# Side-chain changes in a minibinder against a bacterial IDEAL domain-containing protein

The target was an IDEAL domain-containing protein from bacteria.

Target sequence: MMQLEHLQPYAIIEDGPFLRIIFDHSYVTLNVDEETYQFIPSESCEIFINKDLNKVHNLFDVFTFESGKEVLHVTVIDLMHMKEFRNELYGIIHSFYEKRTTIPAAAVQEVVQELERGNILRLIDRAIDEGEEAAFVELTNRLSEYEGKVEE

Starting binder sequence: SPELARATRPFPSIAASFERYVRVYLEKKARGETETDDFFNETTLKLLTDYFEARRAEFIAVLRQ

Backbone model:
């Protein structure tokens, strides 16, 4: 049985029609059969909220959780099966609009870019392991763009 | 959304997740509960179905290359 233990946003940013709720290590924890699983931002680390519909957009994205040697892959849909997850998520969204104070966009953008850079590095390692030359070239080009932005 | 994330995401896991959602939706619909559920409702099902079909089309296109 899967239950939510902890859900806290690392950052929240507005991005056009979406509200992006960003998570990092230990900001999400699940209890599965009395074992605590911690979120690992290895594949996806964000939930996108369509601001007009007030509904999750990226329902098929996969979050990775870890407990010692065990790894659990959970889609956002599967998380949304839990009523307590939906209630906590709705509370995060409500609190964001209620406060009216926004974390400076530049600071949030730096954190978002660093998390994305880490994800790109993991995908590069996978492309090397699987012999995916086209993916490797594209990912390394994308990483160069992030390195240039960070150094500014 | 990044094109690379779409290219590397396994479609079978997406298909399994969509099937689990639909199964619960149909069970709730049989009990008349979908009109009041905040997640298992017709609007959410429609959005999920549209998104799933787009992801299936992408996956099929990758397989044909």
């Amino acid at each position: 049985m899967m239950q939510l233990e902890h859900l806290q946003p690392y950052a929240i940013i507005e991005d056009g029609p979406f509200l992006r709720i960003i998570f990092d290590h230990s900001y999400v924890t699940l209890n599965v059969d009395e074992e605590t699983y911690q979120f690992i931002p290895s594949e996806s680390c964000e939930i996108f909220i369509n601001k007009d519909l007030n509904k999750v957009h990226n329902l098929f994205d996969v979050f990775t959780f870890e407990s010692g040697k065990e790894v659990l892959h959970v889609t956002v849909i599967d998380l949304m099966h839990m009523k307590e997850f939906r209630n906590e998520l709705y509370g995060i969204i409500h609190s964001f609009y209620e406060k009216r104070t926004t974390i400076p966009a530049a600071a949030v953008q730096e954190v978002v870019q660093e998390l994305e850079r880490g994800n790109i590095l993991r995908l590069i390692d996978r492309a090397i392991d699987e012999g995916e030359e086209a993916a490797f070239v594209e990912l390394t080009n994308r990483l160069s763009e992030y390195e240039g932005k960070v150094e500014e | 959304s990044p094109e690379l994330a779409r290219a590397t995401r396994p479609f079978p896991s997406i298909a399994a997740s969509f099937e689990r959602y639909v199964r619960v939706y149909l069970e709730k619909k049989a009990r008349g509960e979908t009109e009041t559920d905040d997640f298992f409702n017709e609007t959410t099902l429609k959005l999920l179905t549209d998104y799933f079909e787009a992801r299936r089309a992408e996956f099929i296109a990758v397989l044909r290359q």

All structures and outcomes described here were predicted by computation, and none was measured.

## Phe39 to Trp

Changing binder Phe39 to Trp lowered computed binding. From the loop between the binder's helices, Phe39 had rested against target Leu59, Ile77, Met80 and Arg86. The Trp candidate could not be placed reliably on the target, so the larger double ring may have fitted this mostly nonpolar patch poorly.

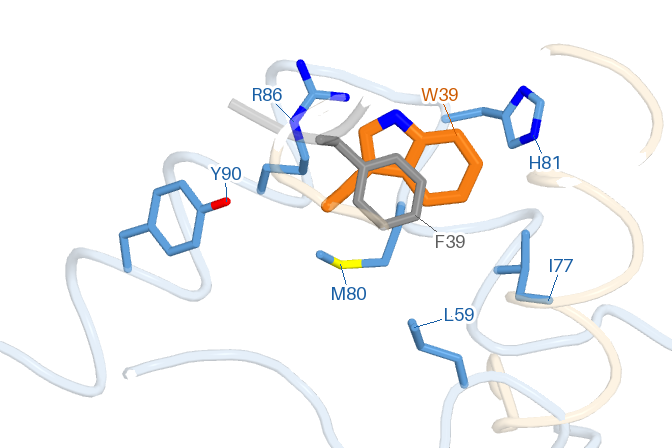
Phe39 to Trp overlaid on the earlier pose, with the old side chain gray, the new one orange, and target residues including Leu59, Ile77, Met80 and Arg86 blue. The close-ups each come from a single predicted structure, whose polar contacts are dashed; only those that persist from model to model count as bonds in the text.

## Phe59 to Leu

The candidate changing binder Phe59 to Leu ranked worse than the start. This second-helix residue had no consistent target contact, and with Leu the binder's placement was uncertain. The contacts did not explain the loss.

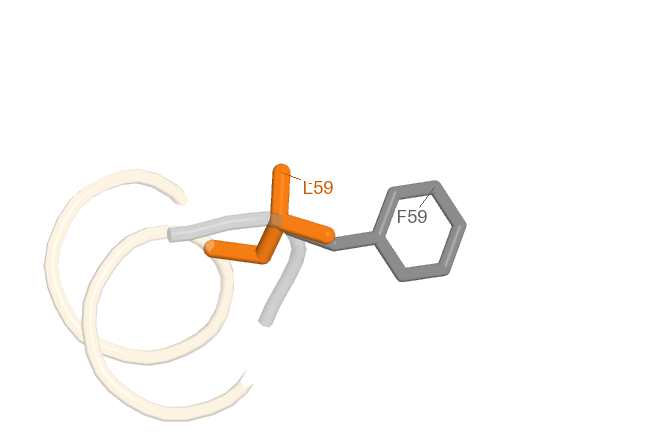
Phe59 to Leu overlaid on the earlier pose, with no target residue close enough to draw.

## Ser17 to Thr

Predicted affinity fell on changing binder Ser17 to Thr. Ser17, in the first helix, had hydrogen-bonded to target Thr75, whereas the candidate gave no dependable complex. Thr kept the hydroxyl, but its extra methyl may have crowded the site or suited the helix less well.

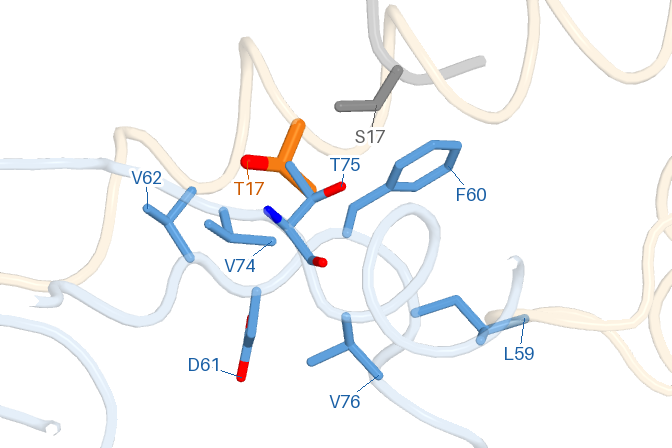
Ser17 to Thr on the earlier pose, near target residues including Val74, Thr75 and Val76.

## Leu48 to Ile

With binder Leu48 changed to Ile, computed binding went down. Leu48 had reached from the second helix to target Leu59, Phe60 and Ile77, but Ile left the binding arrangement unresolved. Both side chains are nonpolar and equal in size, which suggested that shape mattered here.

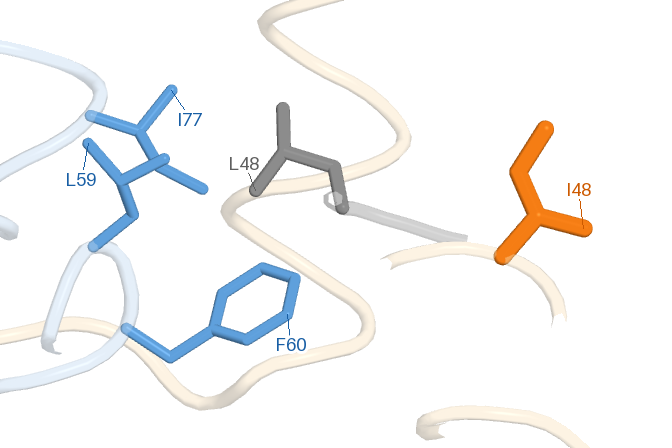
Leu48 to Ile on the earlier pose, beside target Leu59, Phe60 and Ile77.

## Phe39 to Gln

Changing binder Phe39 to Gln gave a candidate that ranked worse. It had no trustworthy position on the target. A flexible, polar amide was probably a poor substitute for the ring that had covered target Leu59, Ile77 and Met80.

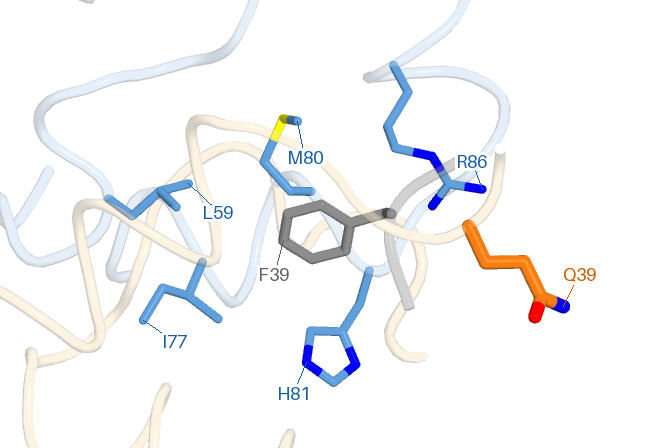
Phe39 to Gln on the earlier pose, with target Leu59, Ile77, Met80, His81 and Arg86.

## Asn41 to Val

The binder loop change Asn41 to Val reduced predicted affinity. Asn41 had only grazed target Lys55, yet with Val the complex became uncertain. That faint contact explained little, though Asn can adopt backbone conformations that Val disfavors and may have helped shape the loop.

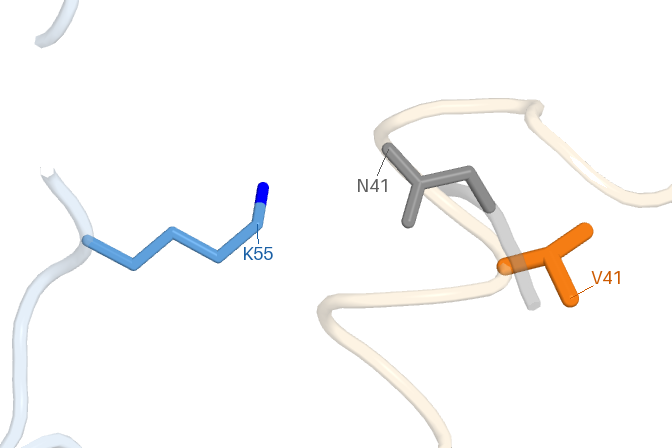
Asn41 to Val on the earlier pose, next to target Lys55.

## Phe18 to Leu

Computed binding went down when binder Phe18 was changed to Leu. This first-helix ring had lain against target Phe60, and the smaller Leu, which yielded no reliable placement, perhaps could not replace that aromatic contact. The start remained the best design so far.

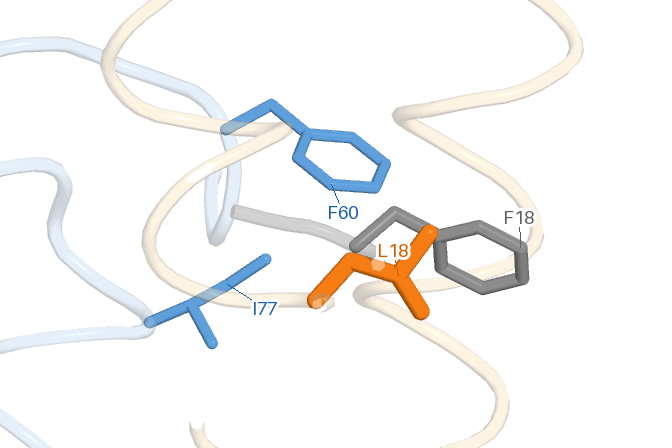
Phe18 to Leu on the earlier pose, with target Phe60 and Ile77.

## Tyr51 to Gln

The candidate changing binder Tyr51 to Gln ranked better and became the best design so far. Tyr51, in the second helix, had leaned on target Phe60. Gln kept that contact and added a hydrogen bond to the backbone of target His57.

The binder also shifted, and its Arg55 gained a salt bridge with target Asp61. The slimmer amide plausibly let the helix settle against this target loop, so the benefit may have extended beyond the changed residue.

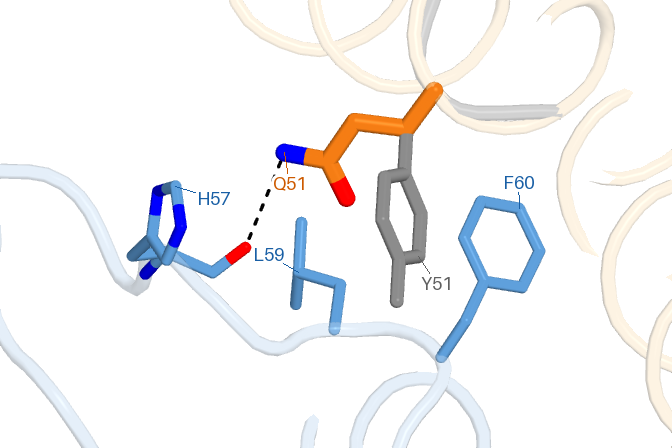
Tyr51 to Gln, with the old binder overlaid on the new pose beside target His57, Leu59 and Phe60.

## Phe39 to Lys

With Gln51 carried forward, changing binder Phe39 to Lys made predicted affinity fall sharply. No convincing complex emerged. Lys would have put a positive charge where the ring had met nonpolar target residues, and close to the positive target Arg86, both likely penalties.

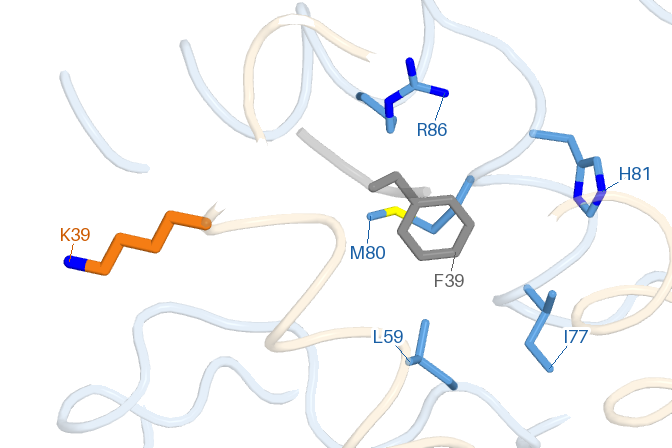
Phe39 to Lys on the earlier pose, among target Leu59, Ile77, Met80, His81 and Arg86.

## Pro10 to Asn

Predicted affinity rose with the change of binder Pro10 to Asn. Pro10, in the first helix, had only brushed target Val62. Asn made fuller contact there and hydrogen-bonded to target Glu43, using an amide donor that Pro lacks. That added bond probably helped, and Asn10 joined Gln51 in the best design so far.

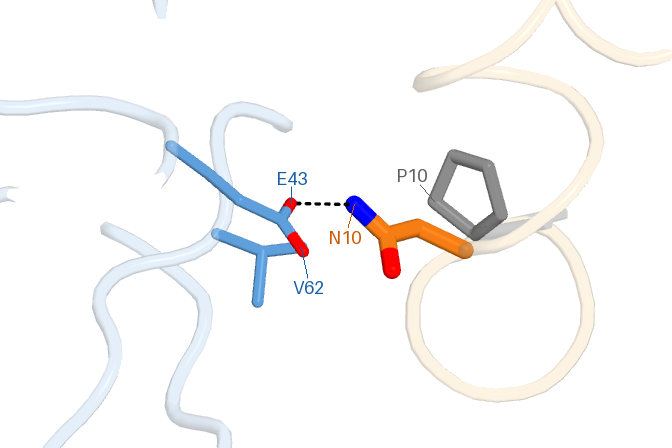
Pro10 to Asn, beside target Glu43 and Val62.

## Leu47 to Ile

Changing binder Leu47 to Ile left computed binding about the same. At this second-helix position, Ile turned a marginal contact with target Lys55 into closer packing. Meanwhile, binder Tyr21 replaced binder Val24 against target His81. These adjustments brought no clear advantage, and Leu47 stayed.

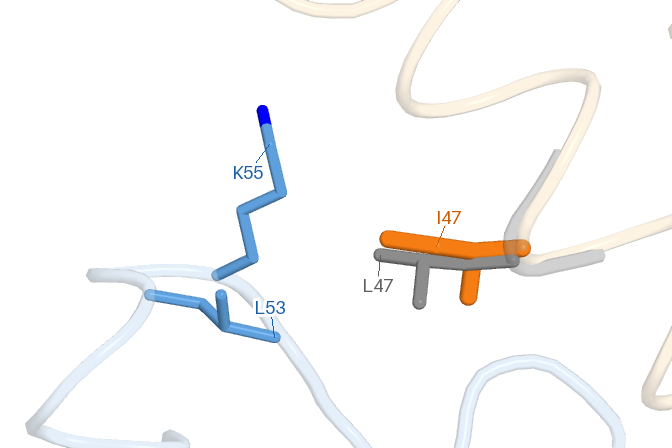
Leu47 to Ile, near target Leu53 and Lys55.

## Leu48 to Phe

The candidate changing binder Leu48 to Phe ranked far worse. Phe still reached target Leu59 and Ile77 but lost target Phe60, as did binder Phe18. Binder Arg6 and Asp38 also lost packing against target Glu43 and Arg86, respectively. The bulky ring seemed to disturb the fit well beyond its own site.

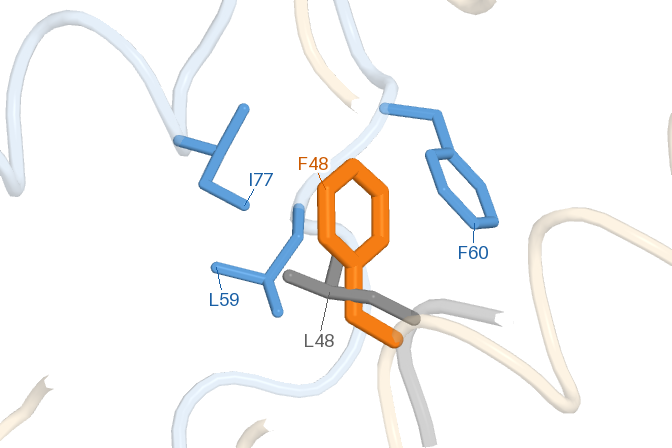
Leu48 to Phe, with target Leu59, Phe60 and Ile77.

## Asp38 to Val

Computed binding dropped on changing binder Asp38 to Val. This loop Asp had formed salt bridges with target Lys83 and Arg86 and a hydrogen bond to target Tyr90. Nonpolar Val could make none of these and only skimmed target Lys55. New packing between binder Arg9 and target His73 apparently did not compensate.

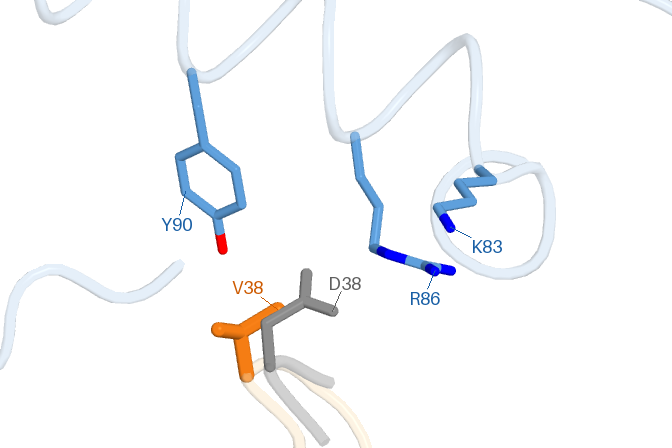
Asp38 to Val, with target Lys83, Arg86 and Tyr90.

## Leu48 to Gly

Changing binder Leu48 to Gly caused a large fall in predicted affinity. The binder no longer had a well-defined position. Removing the side chain probably left a gap against target Leu59, Phe60 and Ile77, and the flexibility of Gly may also have weakened the helix.

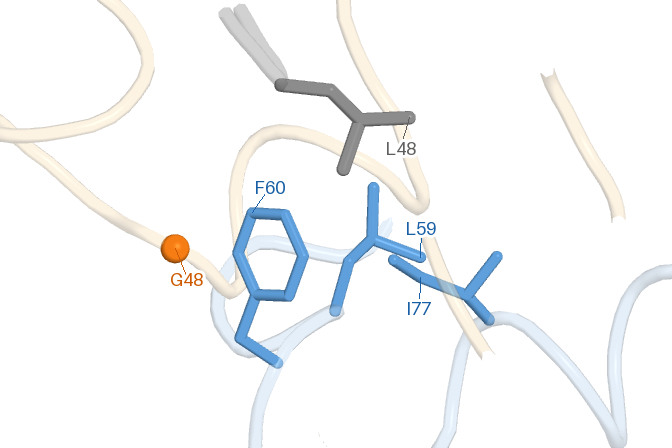
Leu48 to Gly on the earlier pose, facing target Leu59, Phe60 and Ile77.

## Asp38 to His

With binder Asp38 changed to His, the candidate ranked worse. Glancing contacts with target Lys55 and Tyr90 replaced the salt bridges and hydrogen bond. Binder Arg9 gained packing with target His73, while binder Arg6 lost it with target Glu43. His is polar but usually neutral, so this result and the Val result together suggested that negative charge mattered.

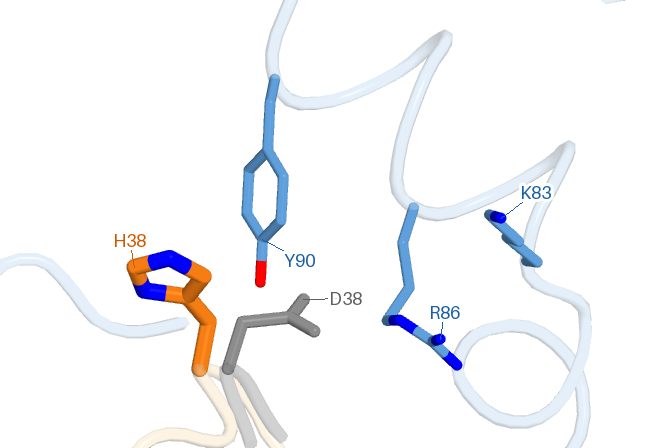
Asp38 to His, with target Lys83, Arg86 and Tyr90.

## Glu19 to Met

Predicted affinity was essentially unchanged by taking binder Glu19 to Met. Neither side chain made a lasting target contact from this first-helix position, which may explain why losing the charge mattered little. Glu19 was retained.

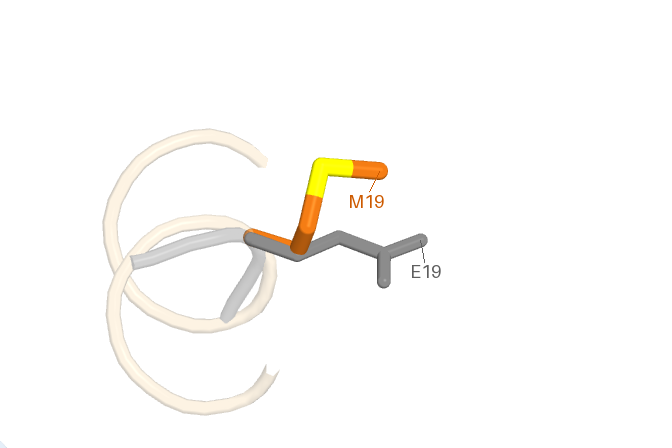
Glu19 to Met, with no target residue near enough to draw.

## Phe40 to Trp

The candidate changing binder Phe40 to Trp ranked about the same and was not carried forward. Either ring rested on target His81. Binder Arg9 gained contact with target His73, while binder Val24 lost contact with target His81. This loop position appeared to have more room than neighboring position 39.

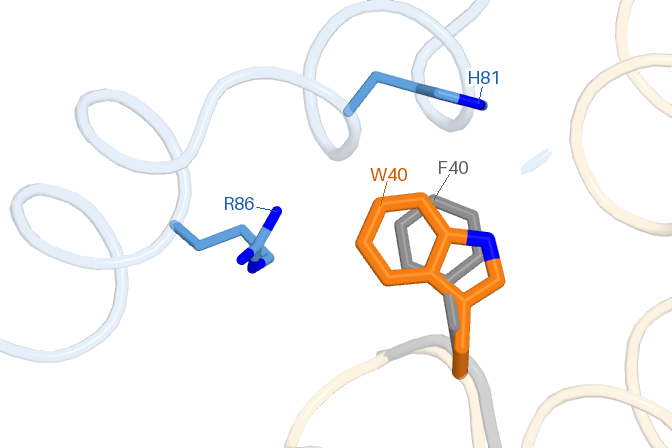
Phe40 to Trp, beside target His81 and Arg86.

## Leu48 to Val

Computed binding went up greatly on changing binder Leu48 to Val, and the change was kept. Val held on to target Phe60 and Ile77 but gave up target Leu59. Nearby, binder Gln51 gained a hydrogen bond to the backbone of target Val56 and packing with target His57, while binder Leu47 settled against target Lys55. Binder Asp38 lost packing with target Arg86 and Tyr90 but kept its polar bonds.

The shorter side chain may have let the second helix sit closer while still covering the nonpolar patch. Ile, similarly branched but larger, had ranked worse, although it was tried before Gln51 and Asn10 were present, so the comparison was imperfect.

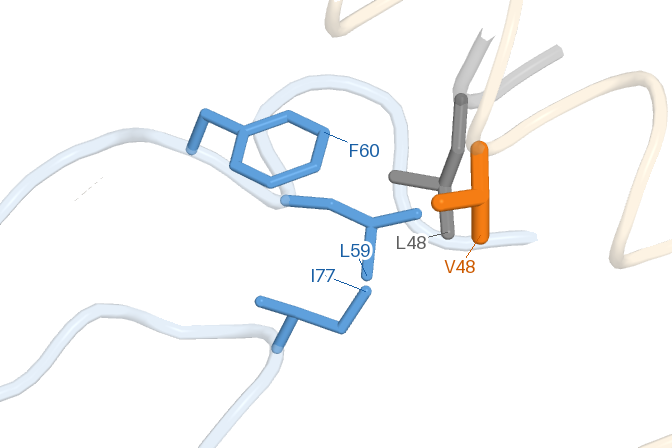
Leu48 to Val, with target Leu59, Phe60 and Ile77.

## Pro10 to Asn, Leu48 to Val and Tyr51 to Gln together

The best design overall carried these three changes. It ranked far better than the start, and its interface was predicted with confidence.

Final binder sequence: SPELARATRNFPSIAASFERYVRVYLEKKARGETETDDFFNETTLKLVTDQFEARRAEFIAVLRQ

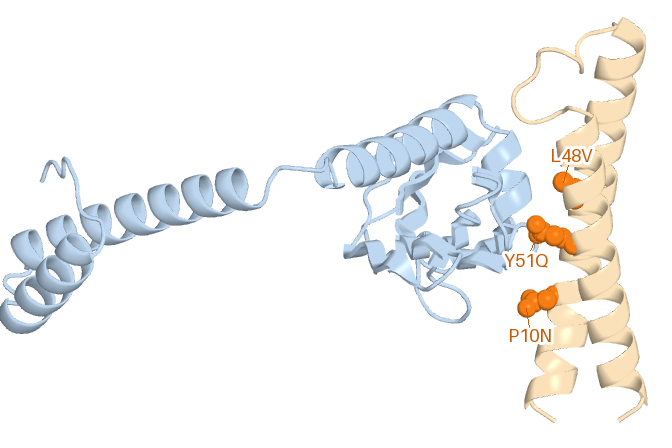
The whole final complex, with the target pale blue, the binder pale orange, and the side chains that differ from the start as orange spheres.

## What this target wants from a binder

The predictions favored a closely fitted nonpolar center. Binder Ile14, Phe18, Val48 and Phe52 gathered around target Phe60, while binder Tyr21, Phe39 and Val48 covered target Ile77. Binder position 48 did best with compact Val, and position 39 preferred Phe to larger, polar or charged replacements. Binder position 40 accepted either Phe or Trp against target His81.

Around that center, the predictions favored matched polar groups on the binder: Gln51 for the backbone of target Val56, His57 and Leu59, Asn10 for target Glu43, and small Ser17 for target Thr75. Negative binder Asp38 suited target Lys83 and Arg86, while binder Arg9, Arg20 and Arg55 paired with target Glu43, Asp78 and Asp61, respectively.

The predictions argued against a bulky or absent side chain at binder position 48, removing the charge at 38, or giving up Phe at 18 or 39. Binder Asn41 and Phe59 were also worth keeping, since having little target contact did not guarantee that a residue could be changed freely.